# Reading an antibody interface with DarP

Our target is the bacterial dual-action ribosomal maturation protein DarP: MTDNSHQLDDINPHTGEPYKIRPNKTQLKREMKVLHDLGRELVELAQNKLDEVTLSERMYDAVVSAKKMKKAALQRQFRFISSIMDEEDVDTIQLELKQLALPQQKEVEALHQLENWRDQLIAGDNALIEQLVTEIEADRQHIRQLVRNANKETQQNKPPKSSRLLFQYLKELQENAE

Our starting binder is an antibody Fv: VH: QVQLVQSGAEVKKPGSSVKVSCKASGGSISDGAISWVRQAPGQGLEWMGWIFAKFGWINYAQKFQGRVIITADESSNTAYMELNSLKSEDTAVYYCAKGEDGYFNVSRGIIGFYMGIWGQGTMVTVSS VL: DIVLTQTPLSLPVSLGDQASISCRSSQSFVDYLGRYLLHWYLQKPGQSPKLLIYKVSNRASGVPDRFSGSGSGTDFTLKISRVEAEDLGVYFCSQDNNGLSFTFGAGTKLELK

Predicted starting complex, target first:
């Protein structure tokens, strides 16, 4: 017997990983919530993201139909989706969903970074000003003006107009540097 | 139950073309892939290609690439196979078959299925 | 190119016999759940092929339980426990290369002695 036949028998063709043995009955009970949550996640995906997930035709049609349903019909469709989920390659679906989430996670982290820069600048971090001048070609005088105005607005208990403008300025600089 | 009914037998001259139809009833022609398979007299089965009309996907066997055109018309619930530049060795019964149990990723187009429902066949004879 | 080799090409039997048909693939293929994409079809004289067994061992609707399929890797077998007259015809194995191509064996003619 050749190594090729053993490898082919044991390899999941979609993931390139060894075929997994199904869990026992106790693990199956714990997985019912996972299967239900997975069905909800698929239905909540935008159509273009759903189209990047590997599914049977039956599951794909069930999920697309669910996107058009409301209330009691939707709850019945979720139960149906959950009941047929074990026929899918759940491990592959979970991997594909994780990969789809990576760009969104980076966008959230980028927004938090912009918020942190704004707050640090307003707090008087002059080293950060010089960093941003170097890295994203920020205008030193423009930042200083916005920071002064933001602090004045806070002192005067006014709406934080200059803080919002500073955030927007940094966001525009970061987008142009990308 | 889904049924596939094909157009009638045809006699063609070498160098001409033939277009065989495959009409579905009891289901949609766009649900699952529609394959075309031929069988020369006394010979085995030879896959020619498939169409998955739901997504507009088409796949041809390498041997027929450039000579075969597979289409579907959802409004008439009918698939078609056109074979061009006919030769005497193209004399065969041509079958359409509906795929079942398909798997796919819409962005990547991966499909696996088996041919669960077959049409009755269309005899095409190519002779001078 | 993928080749399916069926043996025997002709299988003479008496009614009531057990019959066994072999299909060997030059390369095996699986779906994304690791199930082998090997199927069996029966073509009776003057008829179109009909699905008999899908994914190695699953009987199609209406197929009697005297038909069974087995195998793994590149070696697959179709068995008929008691041949009946309605079972006579040509048996084809087929392999699905994940939708990219489909290959048929040359066929095994099950016929009366």
């Amino acid at each position: 017997m050749t190594d090729n036949s053993h490898q082919l028998d044991d390899i999941n063709p979609h993931t390139g990983e060894p075929y997994k043995i199904r869990p026992n009955k106790t693990q199956l009970k714990r997985e019912m919530k996972v299967l239900h949550d997975l069905g909800r996640e698929l239905v909540e995906l935008a159509q273009n993201k759903l189209d990047e997930v590997t599914l049977s035709e039956r599951m794909y049609d069930a999920v697309v139909s669910a996107k058009k349903m409301k209330k009691a019909a939707l709850q019945r469709q979720f139960r149906f989706i959950s009941s047929i989920m074990d026929e899918e390659d759940v491990d592959t679906i979970q991997l594909e969903l994780k990969q789809l989430a990576l760009p969104q996670q980076k966008e959230v982290e980028a927004l938090h970074q912009l918020e942190n820069w704004r707050d640090q600048l307003i707090a008087g971090d002059n080293a950060l000003i010089e960093q941003l001048v170097t890295e994203i070609e920020a205008d030193r005088q423009h930042i200083r003006q916005l920071v002064r105005n933001a602090n004045k607005e806070t002192q005067q208990n006014k709406p934080p107009k200059s803080s919002r403008l500073l955030f927007q300025y940094l966001k525009e600089l970061q987008e142009n540097a990308e | 139950q889904v049924q596939l009914v094909q157009s009638g037998a045809e006699v063609k001259k070498p160098g001409s073309s033939v277009k065989v139809s495959c009409k579905a009833s009891g289901g949609s022609i766009s649900d699952g892939a529609i394959s075309w398979v031929r069988q020369a007299p006394g010979q085995g089965l030879e896959w020619m290609g498939w169409i998955f009309a739901k997504f507009g996907w088409i796949n041809y066997a390498q041997k027929f690439q450039g000579r075969v055109i597979i289409t579907a018309d959802e409004s008439s619930n009918t698939a078609y196979m056109e074979l061009n530049s006919l030769k005497s060795e193209d004399t065969a019964v041509y079958y359409c078959a509906k795929g079942e149990d398909g798997y796919f990723n819409v962005s990547r187009g991966i499909i696996g299925f088996y041919m669960g429902i077959w049409g009755q066949g269309t005899m095409v004879t190519v002779s001078s | 190119d993928i080749v399916l080799t069926q043996t025997p090409l002709s299988l003479p039997v008496s009614l009531g016999d057990q019959a066994s048909i072999s299909c060997r693939s030059s390369q095996s293929f699986v779906d994304y759940l690791g199930r082998y994409l090997l199927h069996w079809y029966l073509q009776k004289p003057g008829q179109s092929p009909k699905l008999l067994i899908y994914k190695v061992s699953n009987r199609a609707s209406g197929v009697p339980d005297r038909f069974s399929g087995s195998g793994s890797g590149t070696d697959f077998t179709l068995k008929i426990s008691r041949v009946e007259a309605e079972d006579l015809g040509v048996y084809f194995c087929s392999q699905d290369n994940n939708g990219l191509s489909f290959t048929f064996g040359a066929g095994t003619k099950l016929e009366l002695k």

H: and L: mark heavy- and light-chain residues, numbered sequentially along each chain; unprefixed residues belong to the target. Every structure and binding outcome here is computed rather than measured.

CDR-H3 runs along the target from D51 to Y60, making backbone hydrogen bonds with D51 and L55. In CDR-H2, H:K54 forms salt bridges with E57 and D61, while H:F55 rests on Y60. CDR-L1 reaches T54, E88, D89 and the N-terminal segment. Each variant is compared with the reference, the best design so far.

## Variant 1

Is the H:N105->D, L:Y36->N variant worth synthesizing for tighter binding?

Result: No, it is predicted to bind far worse. In CDR-H3, H:N105 hydrogen-bonds to T54 and the E52 backbone; in CDR-L1, L:Y36 lies against D9. The variant has no reliable pose. Aspartate cannot donate hydrogen bonds as the amide does and brings negative charge to an acidic surface, though either substitution could be responsible.

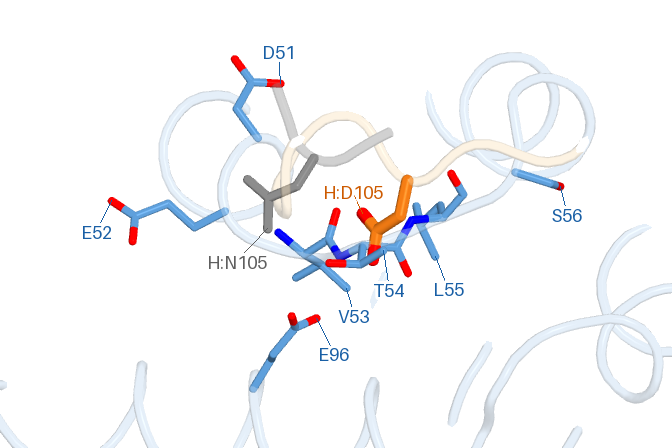
H:N105->D overlaid on the reference pose near E52 and T54, with the old side chain gray, the new one orange and target residues blue. Here and below, any dashes link polar atoms that lie close in one sampled model; the text counts only contacts that most of the models share.

## Variant 2

Is binding better after H:Y103->G and L:Y32->Q?

Result: No, the prediction is worse. H:Y103 in CDR-H3 covers L55 and S56, and L:Y32 in CDR-L1 covers T54, E88 and D89. Removing both rings plausibly sacrifices packing, but the new pose is too uncertain to tell.

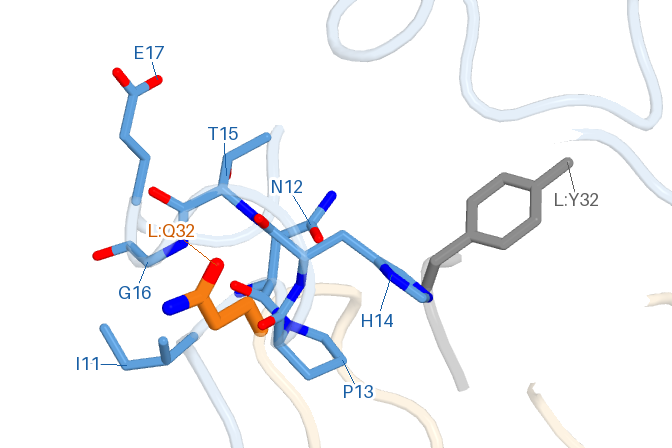
L:Y32->Q overlaid on the reference pose, with target residues I11 to E17.

## Variant 3

Is H:F55->W with L:Y36->W an upgrade?

Result: No, a large predicted downgrade. The original rings meet Y60 and D9, respectively. Tryptophan may be too bulky at either site, although no dependable pose emerges to show it.

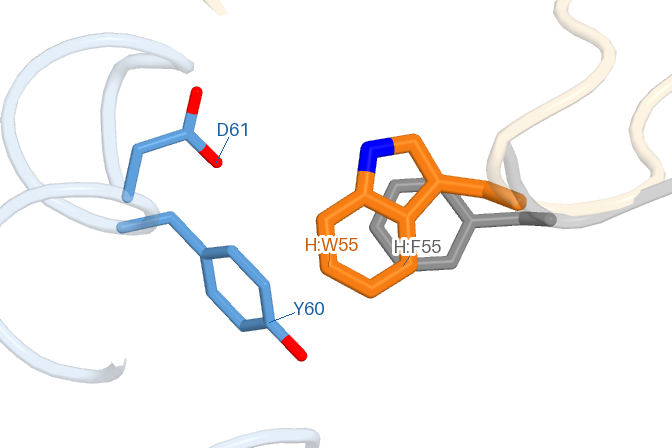
H:F55->W overlaid on the reference pose beside Y60 and D61.

## Variant 4

Would H:V106->G with L:Y32->G be worth making?

Result: No, expect much weaker binding. H:V106 in CDR-H3 bonds backbone to backbone with D51 and nestles against D51 and Y60. The variant's placement is unresolved; the glycines probably strip away packing and loosen both loops.

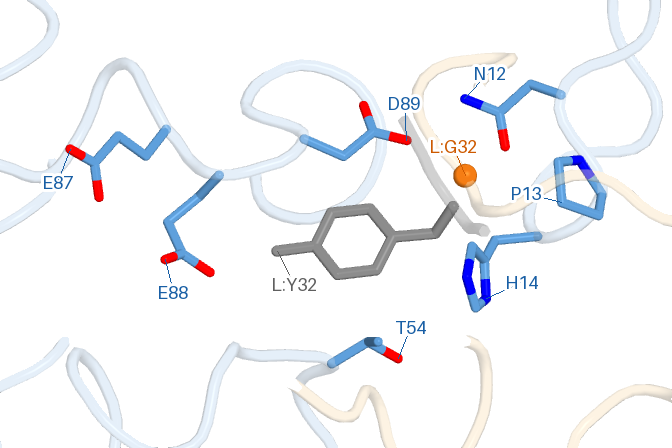
L:Y32->G overlaid on the reference pose near T54, E88 and D89.

## Variant 5

Does binding improve after H:D101->G and H:F104->L?

Result: Yes, predicted binding is better, and this becomes the reference. Both sit in CDR-H3, where position 101 has no lasting target contact before or after. Leucine keeps phenylalanine's backbone bond to L55 and its packing on E57 and Y60. The pose shifts, taking H:D31 away from the like-charged E57 and H:Y103 off S56. Less negative charge or a better-fitting hydrophobe could explain the gain.

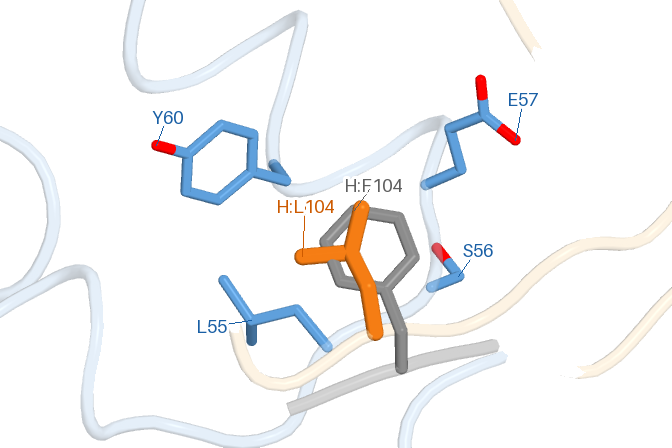
H:F104->L beside L55, E57 and Y60.

## Variant 6

Is L:Y32->I with L:R35->K an upgrade?

Result: Yes, a predicted upgrade, and both are carried forward. Isoleucine keeps tyrosine's contact with T54 but gives up its hydrogen bond to E88. Position 35, also in CDR-L1, makes no persistent contact either way. As the pose adjusts, L:L33 reaches T92 and H:Y103 takes up packing on T54 while H:N105 loses it. A compact hydrophobe may seat this region better, even though H:D31 returns near E57 and H:G102 loses a backbone bond to that residue.

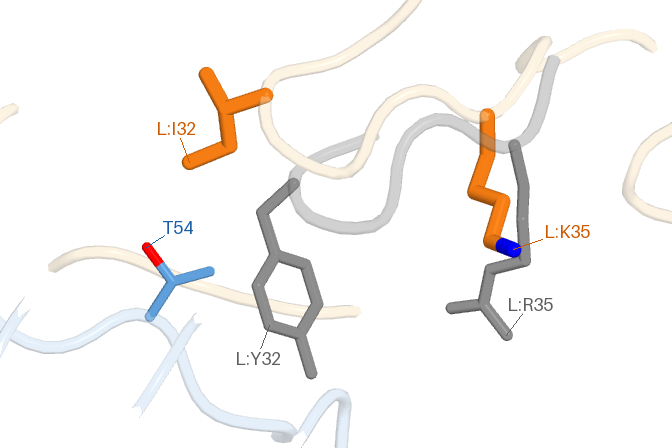
L:Y32->I and L:R35->K with T54, the old binder overlaid on the new pose.

## Variant 7

Does H:D31->Y with H:V106->N merit synthesis?

Result: No, modelled binding is far worse. Tyrosine removes a CDR-H1 negative charge near E57 and D61, which sounds helpful, but asparagine puts a polar group where valine meets Y60. That may be the greater cost; without a trustworthy pose, we cannot separate them.

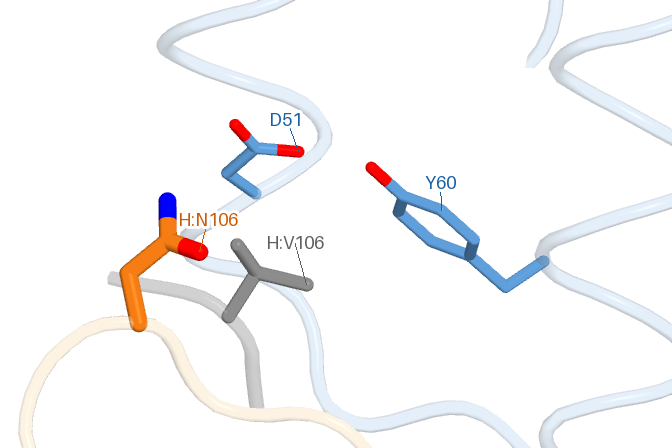
H:V106->N overlaid on the reference pose beside D51 and Y60.

## Variant 8

Is binding better with H:G102->I and H:S107->F?

Result: No, it is computed to be worse. In CDR-H3, glycine only grazes S56 and E57, whereas isoleucine packs on E57 and bonds to its backbone in a shifted pose. Phenylalanine keeps the main-chain bond to D51 but loses serine's hydroxyl bond and packing there, which may outweigh the gain.

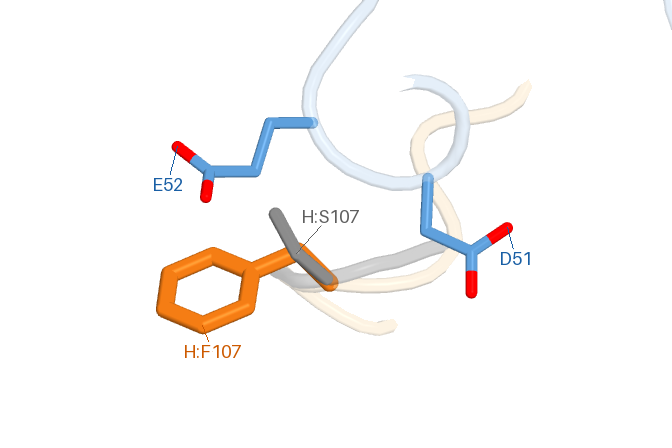
H:S107->F beside D51 and E52.

## Variant 9

Is H:G102->H with H:N105->R an upgrade?

Result: No, a steep downgrade in predicted binding. Histidine hydrogen-bonds to E57 through both backbone and side chain. Arginine keeps the bond to the E52 backbone and gains a salt bridge with E96, but loses the bond to T54. The Fv sits differently, suggesting that these larger side chains disturb the loop's fit.

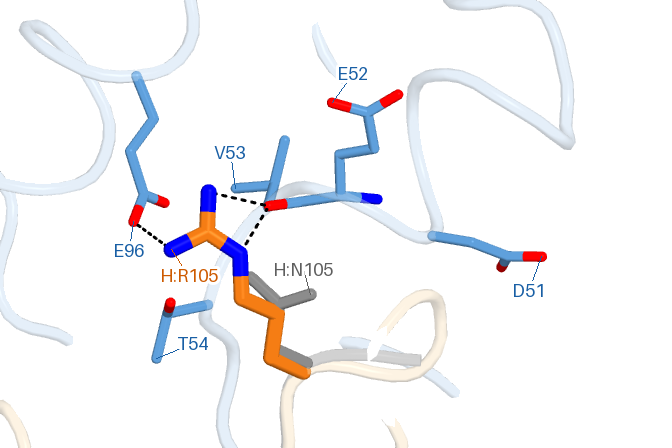
H:N105->R near E52, T54 and E96.

## Variant 10

Is the H:G102->H, H:S107->R variant worth synthesizing?

Result: No, it is expected to bind far worse. Histidine again bonds to E57. Arginine touches E52 without forming a salt bridge, and serine's side-chain hold on D51 disappears. The pose shifts, with H:Y103 leaving T54 and L:L33 leaving T92. Charge complementarity alone seems insufficient.

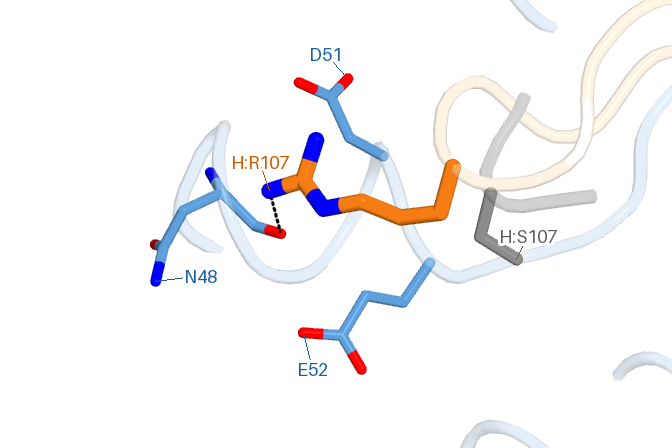
H:S107->R near N48, D51 and E52, the old binder overlaid on the new pose.

## Variant 11

Does binding improve after H:L104->F and H:V106->P?

Result: No, the prediction is much worse. These residues make backbone bonds to L55 and D51, and both touch Y60. No convincing pose remains. Phenylalanine was compatible with the starting pose, so suspicion falls on proline, which constrains the backbone and lacks an amide hydrogen.

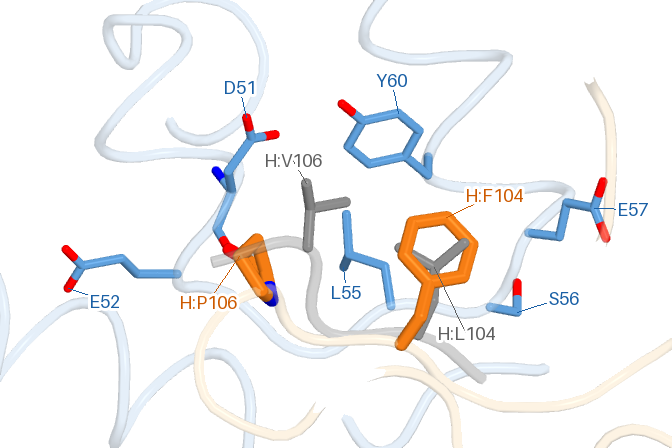
H:L104->F and H:V106->P near D51, L55 and Y60.

## Variant 12

Is H:G32->K with H:S107->T an upgrade?

Result: No, a predicted downgrade. In CDR-H1, lysine trades glycine's backbone bond to E57 for a salt bridge; H:D31 moves clear of the target's acids, but H:F52 loses contact with E57. Threonine preserves serine's hydrogen bonds yet loses its packing on D51 and E52. Close fit may matter more than the improved charges.

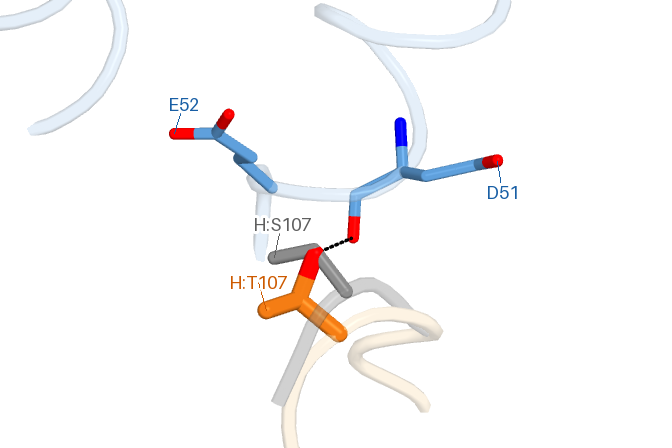
H:S107->T beside D51 and E52.

## Variant 13

Would H:Y103->K with H:L104->F be worth making?

Result: No, computed binding is far worse. Lysine leaves tyrosine's place on T54 for L55, S56 and E88, with no salt bridge. Phenylalanine retains leucine's contacts and adds S56, while H:S107 loses packing on D51. Uncovering T54 may hurt, but so may undoing the leucine substitution.

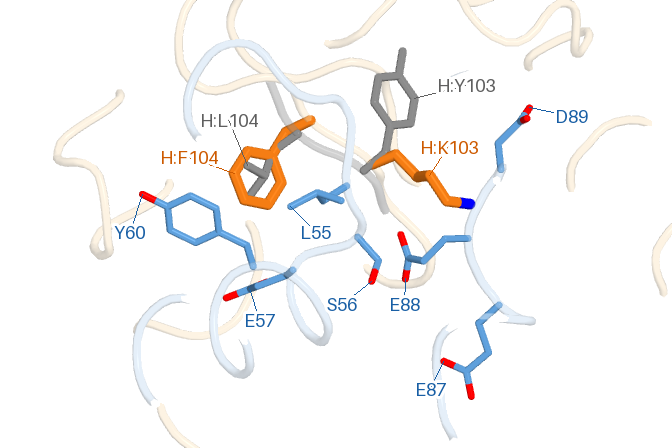
H:L104->F and H:Y103->K near L55, S56, Y60 and E88.

## Variant 14

Is binding better after H:G112->N and L:L100->P?

Result: Yes, it is predicted to be better, and both are kept. Neither position, in CDR-H3 and CDR-L3 respectively, holds a stable target contact before or after. Contacts therefore do not explain the gain; an effect on loop shape is one possibility.

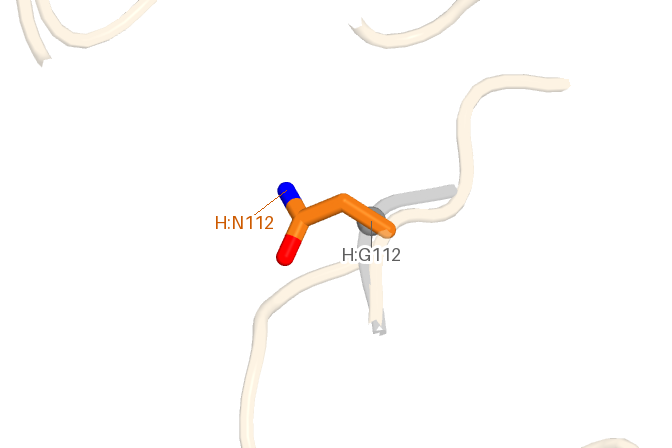
H:G112->N, with no target residue close enough to draw.

## What does DarP want from a binder?

Variant 14 is the best design overall: VH: QVQLVQSGAEVKKPGSSVKVSCKASGGSISDGAISWVRQAPGQGLEWMGWIFAKFGWINYAQKFQGRVIITADESSNTAYMELNSLKSEDTAVYYCAKGEGGYLNVSRGIINFYMGIWGQGTMVTVSS VL: DIVLTQTPLSLPVSLGDQASISCRSSQSFVDILGKYLLHWYLQKPGQSPKLLIYKVSNRASGVPDRFSGSGSGTDFTLKISRVEAEDLGVYFCSQDNNGPSFTFGAGTKLELK

It carries H:D101->G, H:F104->L, H:G112->N, L:Y32->I, L:R35->K and L:L100->P. Its predicted binding is far better than the start's, with moderate confidence in the interface.

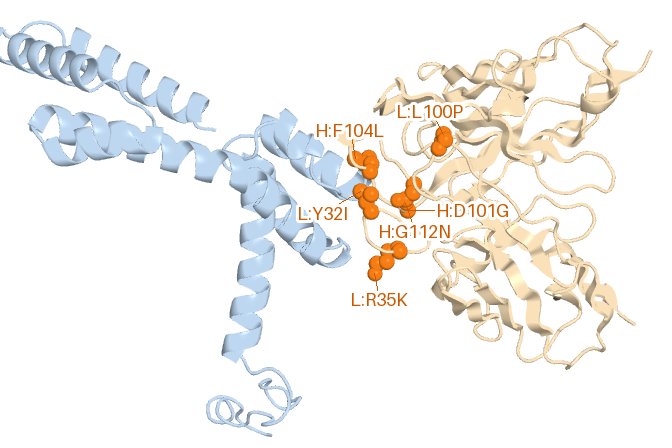
The final complex, with the target pale blue, the binder pale orange and side chains that differ from the start as orange spheres.

The predictions favor a CDR-H3 that bonds to the target backbone at D51, E52 and L55. That means hydrophobes at H:104 and H:106 against Y60, here leucine and valine, a neutral amide at H:105 reaching E52 and T54, and a small serine at H:107 beside D51. Around this core, they favor H:Y103 and L:I32 covering T54, H:F55 on Y60, and H:K54 pairing with E57 and D61.

They disfavor enlarging H:G102 or H:S107, charging H:105, and putting glycine, asparagine or proline at H:106. New salt bridges do not rescue variants that lose existing contacts. Because every substitution comes with a partner, these preferences remain inferences about individual positions.